# Refining a nanobody against an HPr domain protein

The target is an HPr domain-containing protein from Propionispora, and the sequence used may be a single domain of it.

Target sequence: MTRRSVEIISKNSLHPRRAAVFARAAGHFKCEIAVINGDYRVDGKSILGLISLEPQQGARIIIETDGEDEVRAVETLAKILEGQQI

Starting nanobody (VHH): QVQLVESGGGLVQAGGSLRLSCAASGSTSSIYGMGWYRQAPGKQREVVATSRDEGRTYYADSVKGRFTISRDNDKNTVDLQMNNLKPEDTADYYCRAEVYIGGYRSRIYWGQGTQVTVSS

Co-folded model of the target and the binder:
Amino acid sequence: MTRRSVEIISKNSLHPRRAAVFARAAGHFKCEIAVINGDYRVDGKSILGLISLEPQQGARIIIETDGEDEVRAVETLAKILEGQQI
Amino acid sequence: QVQLVESGGGLVQAGGSLRLSCAASGSTSSIYGMGWYRQAPGKQREVVATSRDEGRTYYADSVKGRFTISRDNDKNTVDLQMNNLKPEDTADYYCRAEVYIGGYRSRIYWGQGTQVTVSS
């Protein structure tokens, strides 16, 4: 299992279009993927899960990946989330 | 709410064994995953071992072959058998539970921790 922390600069980082981009990318990996905001965890392959997370500006989001492709998954998904910070 | 109580920590010589136990109480019907994490002084908290509902387990590379996680879903407990302990295993050990709360979300609960000290 690999964990990566990403700071949210824009509260729009997981609105529906961006959540769909993230979830689609996550769906290409075989590992289990979780996105964590504080005490709340969602399935990183679920668009509806990601939308429900609603991170505040400045929140530290954790991506947890567990499986054979976990390292590639966490690196890819962290970059997607970082690139959605406008 | 879910409460987690760890036990079994202590001082042990290198090469020794300890068994950690974690009991969940409260609203436990939706626990779908439990695991053990550890934090050494000045370091980030790291995963040690996890157990999910499908019976799938994970172990950190540093503990594979030495540690065994076991989960009892009827008692809502998760145990960590730690064998061939090394000084680098010295840390506070924390139980974590993941609980379904609906709306595509789970909630994470942590125990208060139990200290393990391995002397050379």

The site spans strands carrying the target's charged E32, R41 and E64 and the nearby Y40 and V42, a helical patch at L48 and G49, and loop residues M1 and D39. The nanobody's CDR3 runs along target residues 39 to 42, while CDR2 and the framework meet target M1.

Every structure here, and every gain or loss in binding, is a computational estimate rather than a measurement. Numbering is sequential along each chain, not by an antibody scheme, and residues belong to the nanobody unless marked as the target's.

## Round 1: Y58Q/R107W

With Y58Q/R107W, predicted binding deteriorates sharply relative to the starting design, which remains the running best. Y58 in CDR2 lies against target M1 and D66 and hydrogen-bonds to the M1 backbone, while R107 in CDR3 rests on target D39. The variant cannot be placed reliably, so the lost ring and the lost charge are both suspects.

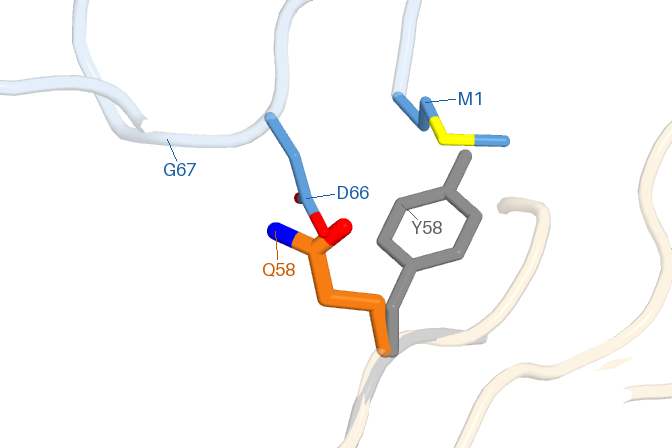
Y58Q laid onto the earlier pose near target M1, D66 and G67, with the old side chain gray, the new one orange and target residues blue. In every panel, a dashed line is a polar contact in that particular model; the text goes by what most predictions agree on, which may be fewer bonds.

## Round 2: G102V/R105M

Binding under G102V/R105M is predicted to improve, and this becomes the running best. Position 102 in CDR3 makes no lasting contact either way. M105 keeps the arginine's contacts with target Y40 and V42 but not S52, and an uncharged chain plausibly suits those largely nonpolar neighbors. Y104 gains a backbone hydrogen bond with target D43, while Y32 loses its bond to target R41. Neither substitution can be credited alone.

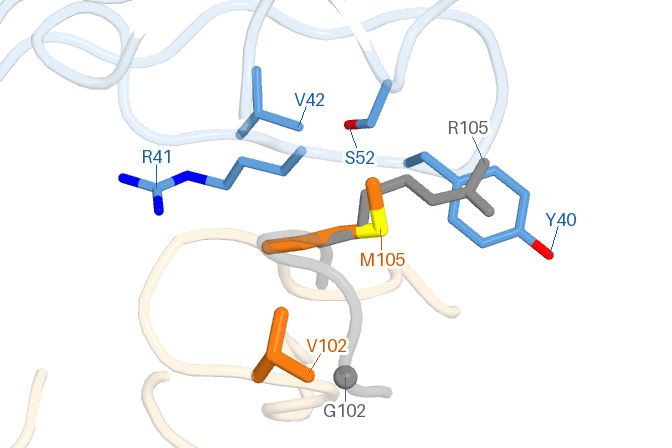
R105M and G102V with target Y40, R41, V42 and S52.

## Round 3: Y32L/R52H/Y58V/Y104H

In silico, the Y32L/R52H/Y58V/Y104H variant's affinity declines. Histidine at CDR2 position 52 loses the arginine's salt bridges with target E32 and D66, a likely cost even though R56 picks up D66. V58 trades target M1 for D66, and L32 in CDR1 gives up only a glancing contact. H104 stays against target L48 and G49 and adds S46, but lacks the backbone bond with D43.

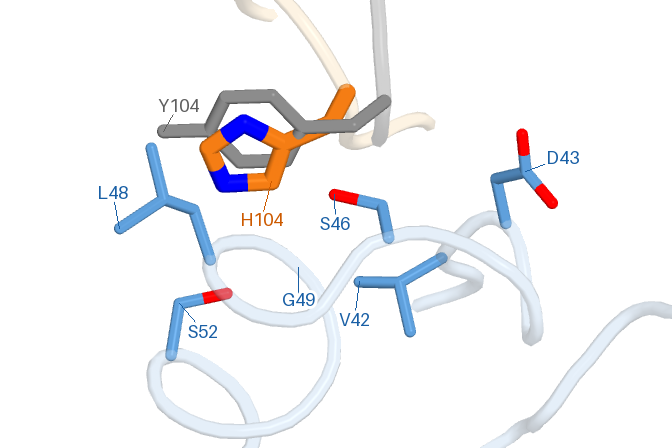
Y104H with target D43, S46, L48 and G49.

## Round 4: Y32F/R107D

For Y32F/R107D, predicted binding deteriorates steeply. Y32 only grazes target E32, whereas R107 lies against target D39 and Y40. Aspartate would put a negative charge near the acidic D39, which may be unfavorable, but the model yields no dependable arrangement to check.

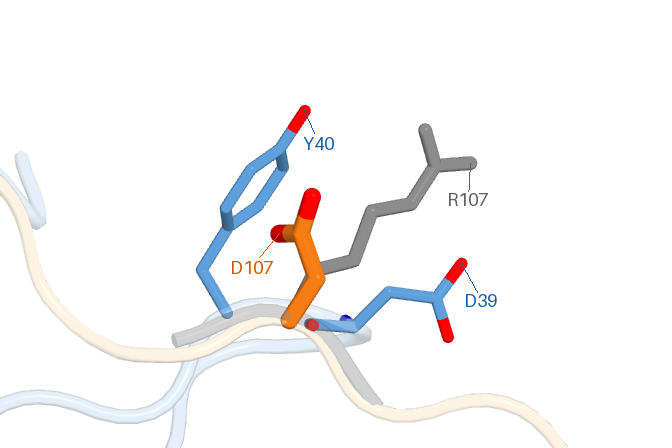
R107D laid onto the earlier pose beside target D39 and Y40.

## Round 5: Y104W/M105I

Binding under Y104W/M105I is computed to be impaired. W104 preserves the tyrosine's contacts and adds target S46. I105 holds target V42 but loses Y40, perhaps because a shorter, branched side chain cannot match methionine's reach.

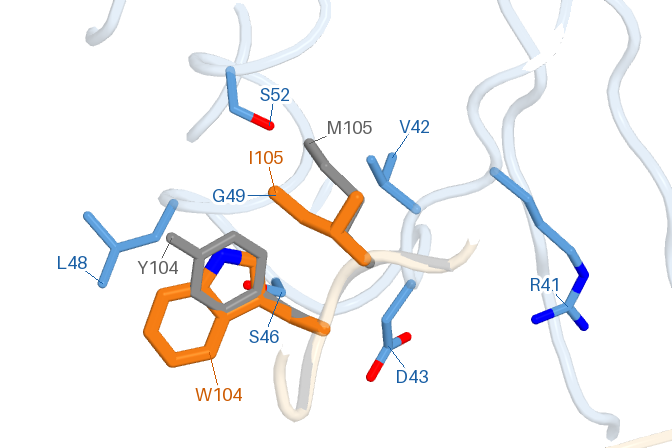
Y104W and M105I with target V42, D43, S46, L48 and G49.

## Round 6: R52G/I101S/S106D/R107H

The R52G/I101S/S106D/R107H variant's modelled affinity falls far below the running best. Glycine cannot form the salt bridges of R52, and serine offers target Y40 much less nonpolar surface than I101 does. S106, whose backbone pairs with target R41, changes along with its neighbor R107. No trustworthy complex emerges to separate these effects.

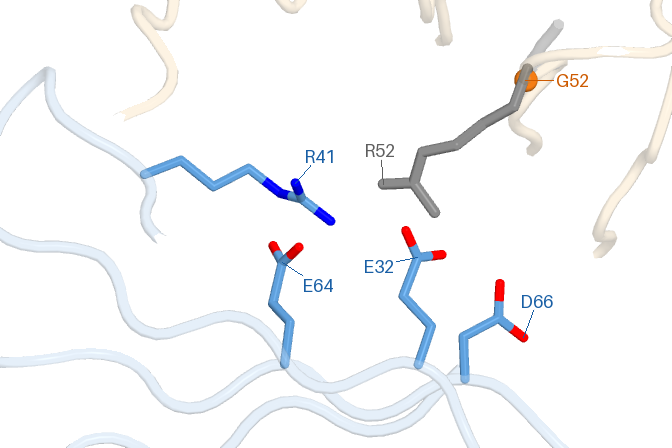
R52G laid onto the earlier pose near target E32, R41, E64 and D66.

## Round 7: S106Y/R107Y

With S106Y/R107Y, predicted binding deteriorates sharply, and the nanobody's placement becomes uncertain. These residues sit where CDR3 follows target D39, Y40 and R41. A backbone hydrogen bond needs no particular side chain, but adjacent bulky rings could keep the chains from approaching closely enough.

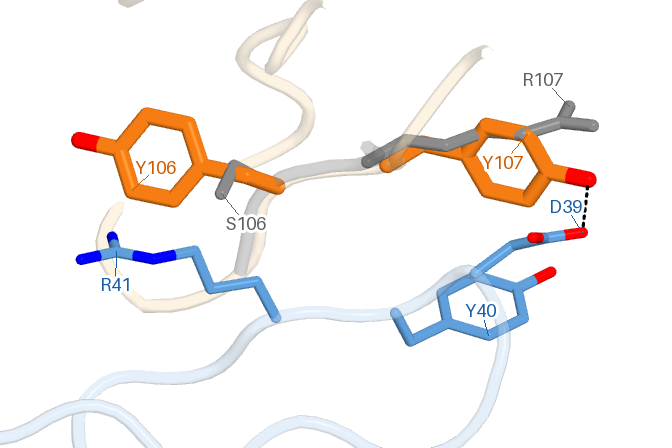
S106Y and R107Y with target D39, Y40 and R41.

## Round 8: R52Y/R96S

Binding to the target under R52Y/R96S is expected to be impaired. Y52 merely brushes target R41, and S96 in CDR3 makes no lasting contact, so the salt bridges to target E32, D66 and E64 disappear. I108 also slips off target I36. Both arginines sit near positive target residues, yet their attraction to the acids appears to outweigh that repulsion.

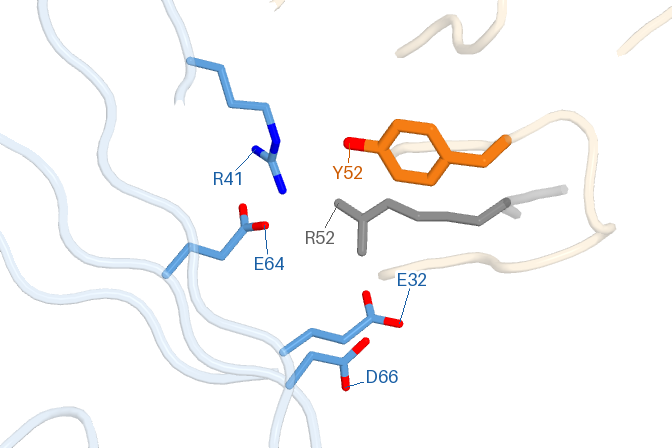
R52Y with target E32, R41, E64 and D66.

## Round 9: S30N/E54S

In silico, the S30N/E54S variant's affinity improves, making it the running best. Neither position 30 in CDR1 nor 54 in CDR2 holds a contact before or after. Y32 settles against target R41, and Y58 loses its hydrogen bond to target M1. Removing a negative charge from a loop facing acidic residues might help, but the contacts do not explain the gain.

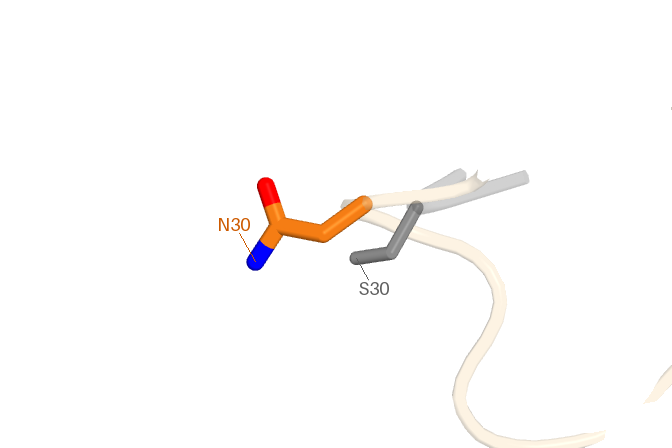
S30N, with no target residue close enough to draw.

## Round 10: R52F/R56K

For R52F/R56K, predicted binding deteriorates greatly. In the running best, both CDR2 arginines form salt bridges with target E32 and D66. Phenylalanine has no charge, and lysine lacks arginine's broad hydrogen-bonding head. This may undo a charged anchor, although the variant's position is too uncertain to tell.

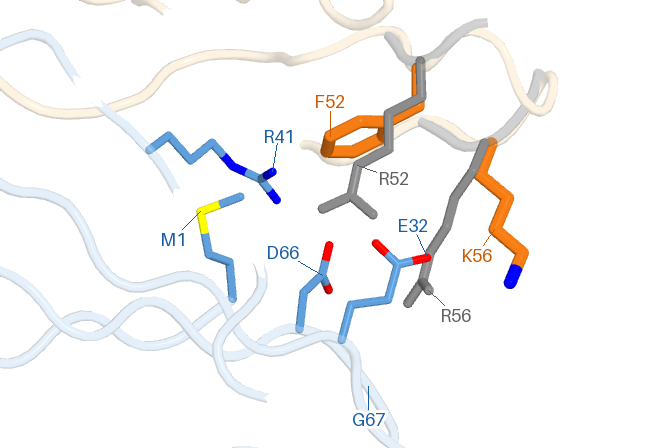
R52F and R56K laid onto the earlier pose near target E32, R41 and D66.

## Round 11: R52G/Y104M

Binding under R52G/Y104M is predicted to be impaired, and the nanobody docks differently. G52 leaves target E32 and D66 and only skims target I51 and S52. M104 leaves target D43, L48 and G49 for a faint touch on R41. Changing residues that hold separate parts of the site may be what lets the nanobody shift.

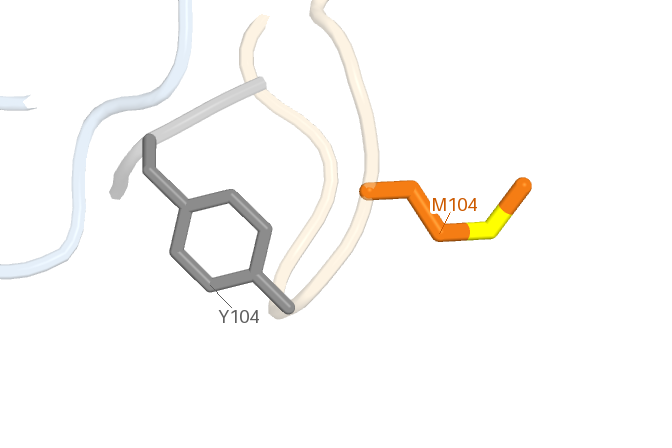
Y104M, with the old binder laid onto the new pose and no target residue close enough to draw.

## Round 12: Y32F/R52H/R56D/I101F

The Y32F/R52H/R56D/I101F variant's computed affinity drops far below the running best. F32 lacks the hydroxyl with which Y32 can now hydrogen-bond to target E32, and F101 changes the shape offered to target Y40. With H52 mostly neutral and D56 negative, CDR2 would probably repel target E32 and D66. No reliable model is available to confirm this.

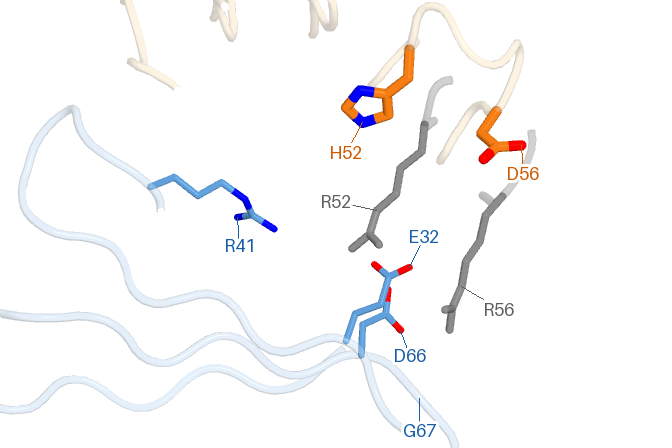
R52H and R56D with target E32, R41 and D66.

## Round 13: Y58N/Y104D

With Y58N/Y104D, predicted binding deteriorates sharply. N58 hydrogen-bonds to target D66 but abandons M1. D104 keeps the backbone bond with target D43 and gains a hydrogen bond to S46, while losing L48 and G49. The new polar bonds seem a poor exchange for the surface the tyrosine rings cover.

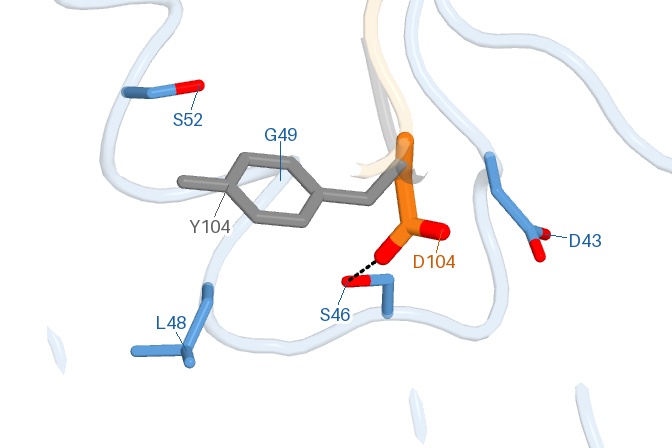
Y104D with target D43, S46, L48 and G49.

## Round 14: T50Y/R52Y/Y104L/S106R

Binding under T50Y/R52Y/Y104L/S106R is predicted to be severely impaired. Y50 adds bulk where threonine just reaches target M1, Y52 removes a salt-bridging charge, and L104 removes the ring from target L48 and G49. R106 would bring a positive charge near target R41. Without a dependable pose, any of these could contribute.

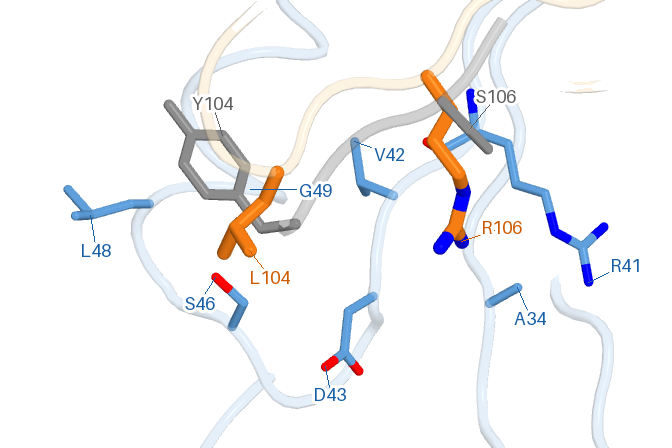
Y104L and S106R with target R41, D43, L48 and G49.

## Round 15: Y32W/M105I

In silico, the Y32W/M105I variant's affinity declines. W32 still leans on target R41 but loses the hydrogen bond to target E32. M105 touches target V42 and S52 in the current model, whereas I105 reaches only V42. This echoes round 5, though isoleucine again arrives with another substitution.

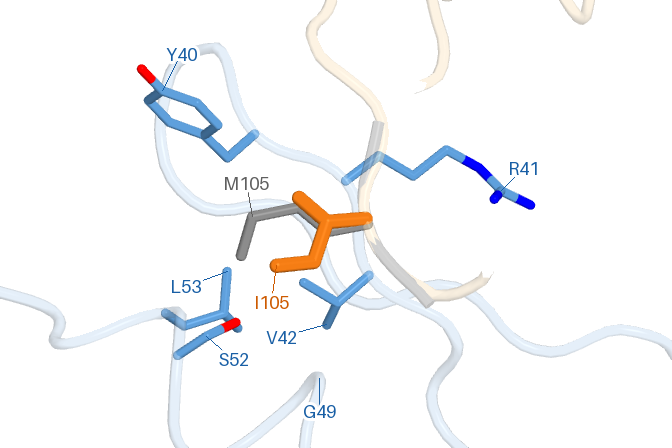
M105I with target Y40, V42 and S52.

## Round 16: R52K/R56E/Y58L/I108V

For R52K/R56E/Y58L/I108V, predicted binding deteriorates steeply, and no credible complex is found. K52 keeps its charge, but E56 would face target E32 and D66 with a like charge, and L58 takes the ring away from target M1. V108 shortens a CDR3 side chain nestled among target I36, D39 and R41. The individual costs cannot be separated.

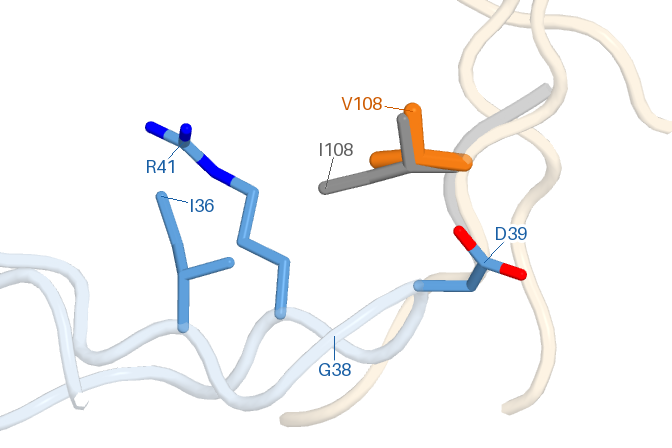
I108V with target I36, D39 and R41.

## Round 17: T57I/E98D/Y100R/G103S

Binding under T57I/E98D/Y100R/G103S is predicted to improve, and this becomes the running best. Only position 98, in CDR3, contacts the target steadily: the shorter aspartate keeps the salt bridge with target R41 while giving up glutamate's packing against it. Y32 now hydrogen-bonds to target R41 instead of E32, and M105 regains target Y40. The benefit may come from a subtly reshaped loop, but no substitution is isolated.

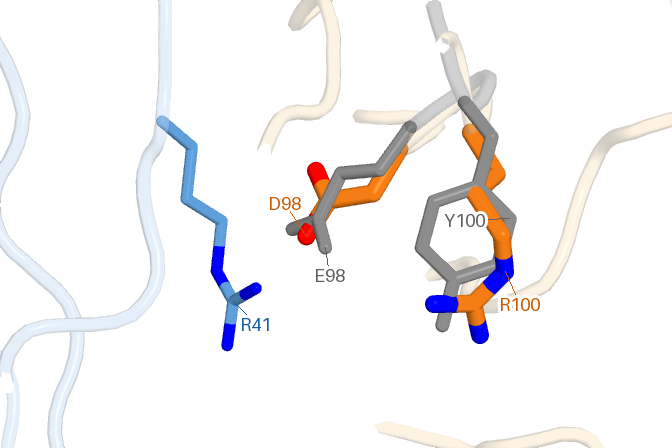
E98D and Y100R with target R41.

## Round 18: R56L/I101D/Y104F/R107L

The R56L/I101D/Y104F/R107L variant's modelled affinity falls far below the running best. L56 loses the salt bridge with target D66, D101 leaves target Y40, and L107 keeps target Y40 but not D39. F104 reproduces the tyrosine's contacts, so the other substitutions are the likelier causes.

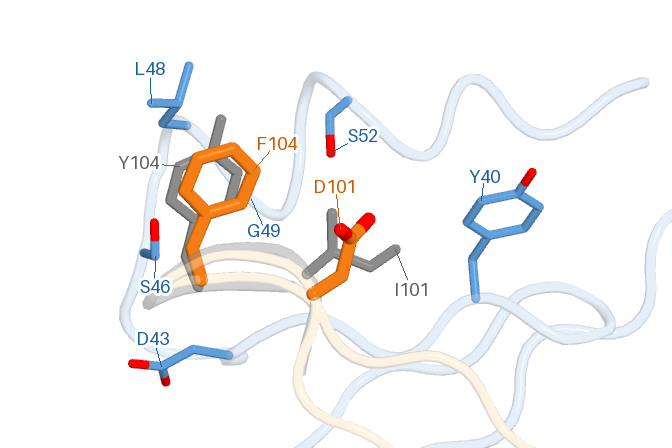
Y104F and I101D with target Y40, D43, L48 and G49.

## Round 19: Y58H/R96L

With Y58H/R96L, predicted binding deteriorates. H58 still rests on target M1. L96 escapes the repulsion from target R3 and R41 but forfeits the salt bridge with target E64, which R52 takes up. M105 also loses target Y40. As in round 8, the charge at 96 appears worth keeping despite its positive neighbors.

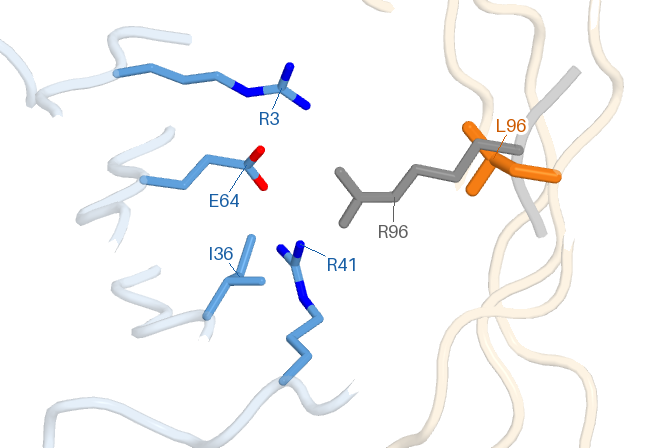
R96L with target R3, I36, R41 and E64.

## The resulting design

The best design overall comes from round 17 and carries S30N/E54S/T57I/E98D/Y100R/G102V/G103S/R105M. It is predicted to bind far better than the starting nanobody, with moderate confidence in the modelled interface.

Final sequence: QVQLVESGGGLVQAGGSLRLSCAASGSTSNIYGMGWYRQAPGKQREVVATSRDSGRIYYADSVKGRFTISRDNDKNTVDLQMNNLKPEDTADYYCRADVRIVSYMSRIYWGQGTQVTVSS

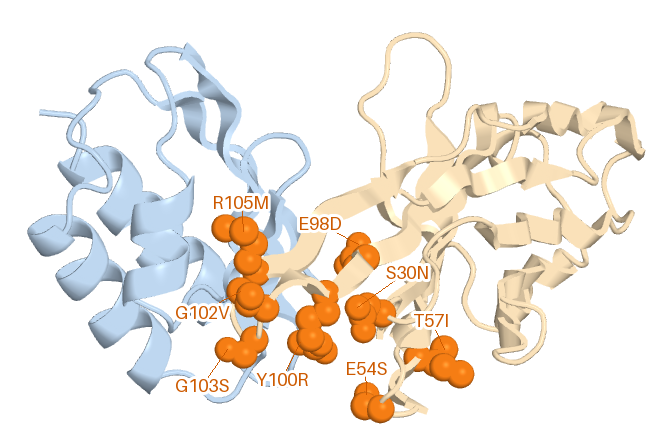
The final complex, with the target pale blue, the binder pale orange and side chains that differ from the start as orange spheres.

## What this target wants from a binder

The predictions favor charges matched to the target's own: arginines at 52 and 56 for target E32 and D66, arginine at 96 for target E64, and an acid at 98 for target R41, assisted by a hydrogen bond from Y32.

They also favor a CDR3 whose backbone pairs with target D39, R41 and D43 through positions 108, 106 and 104. Along it, the preferred side chains are a small serine at 106, arginine at 107 beside target D39, and nonpolar I101, M105 and I108 covering target Y40, V42 and I36. Tyrosines at 58 and 104 cover target M1 and the L48 and G49 patch, while framework Y37 and V47 rest near the target's N-terminus.

The predictions disfavor replacing the arginines at 52, 56, 96 or 107, enlarging 106, putting isoleucine at 105, and exchanging the contacting tyrosines for small polar residues. Because substitutions always come in groups, these preferences remain inferences. The predicted gains come from keeping the anchors while adjusting positions 98 and 105 and loop residues outside the interface.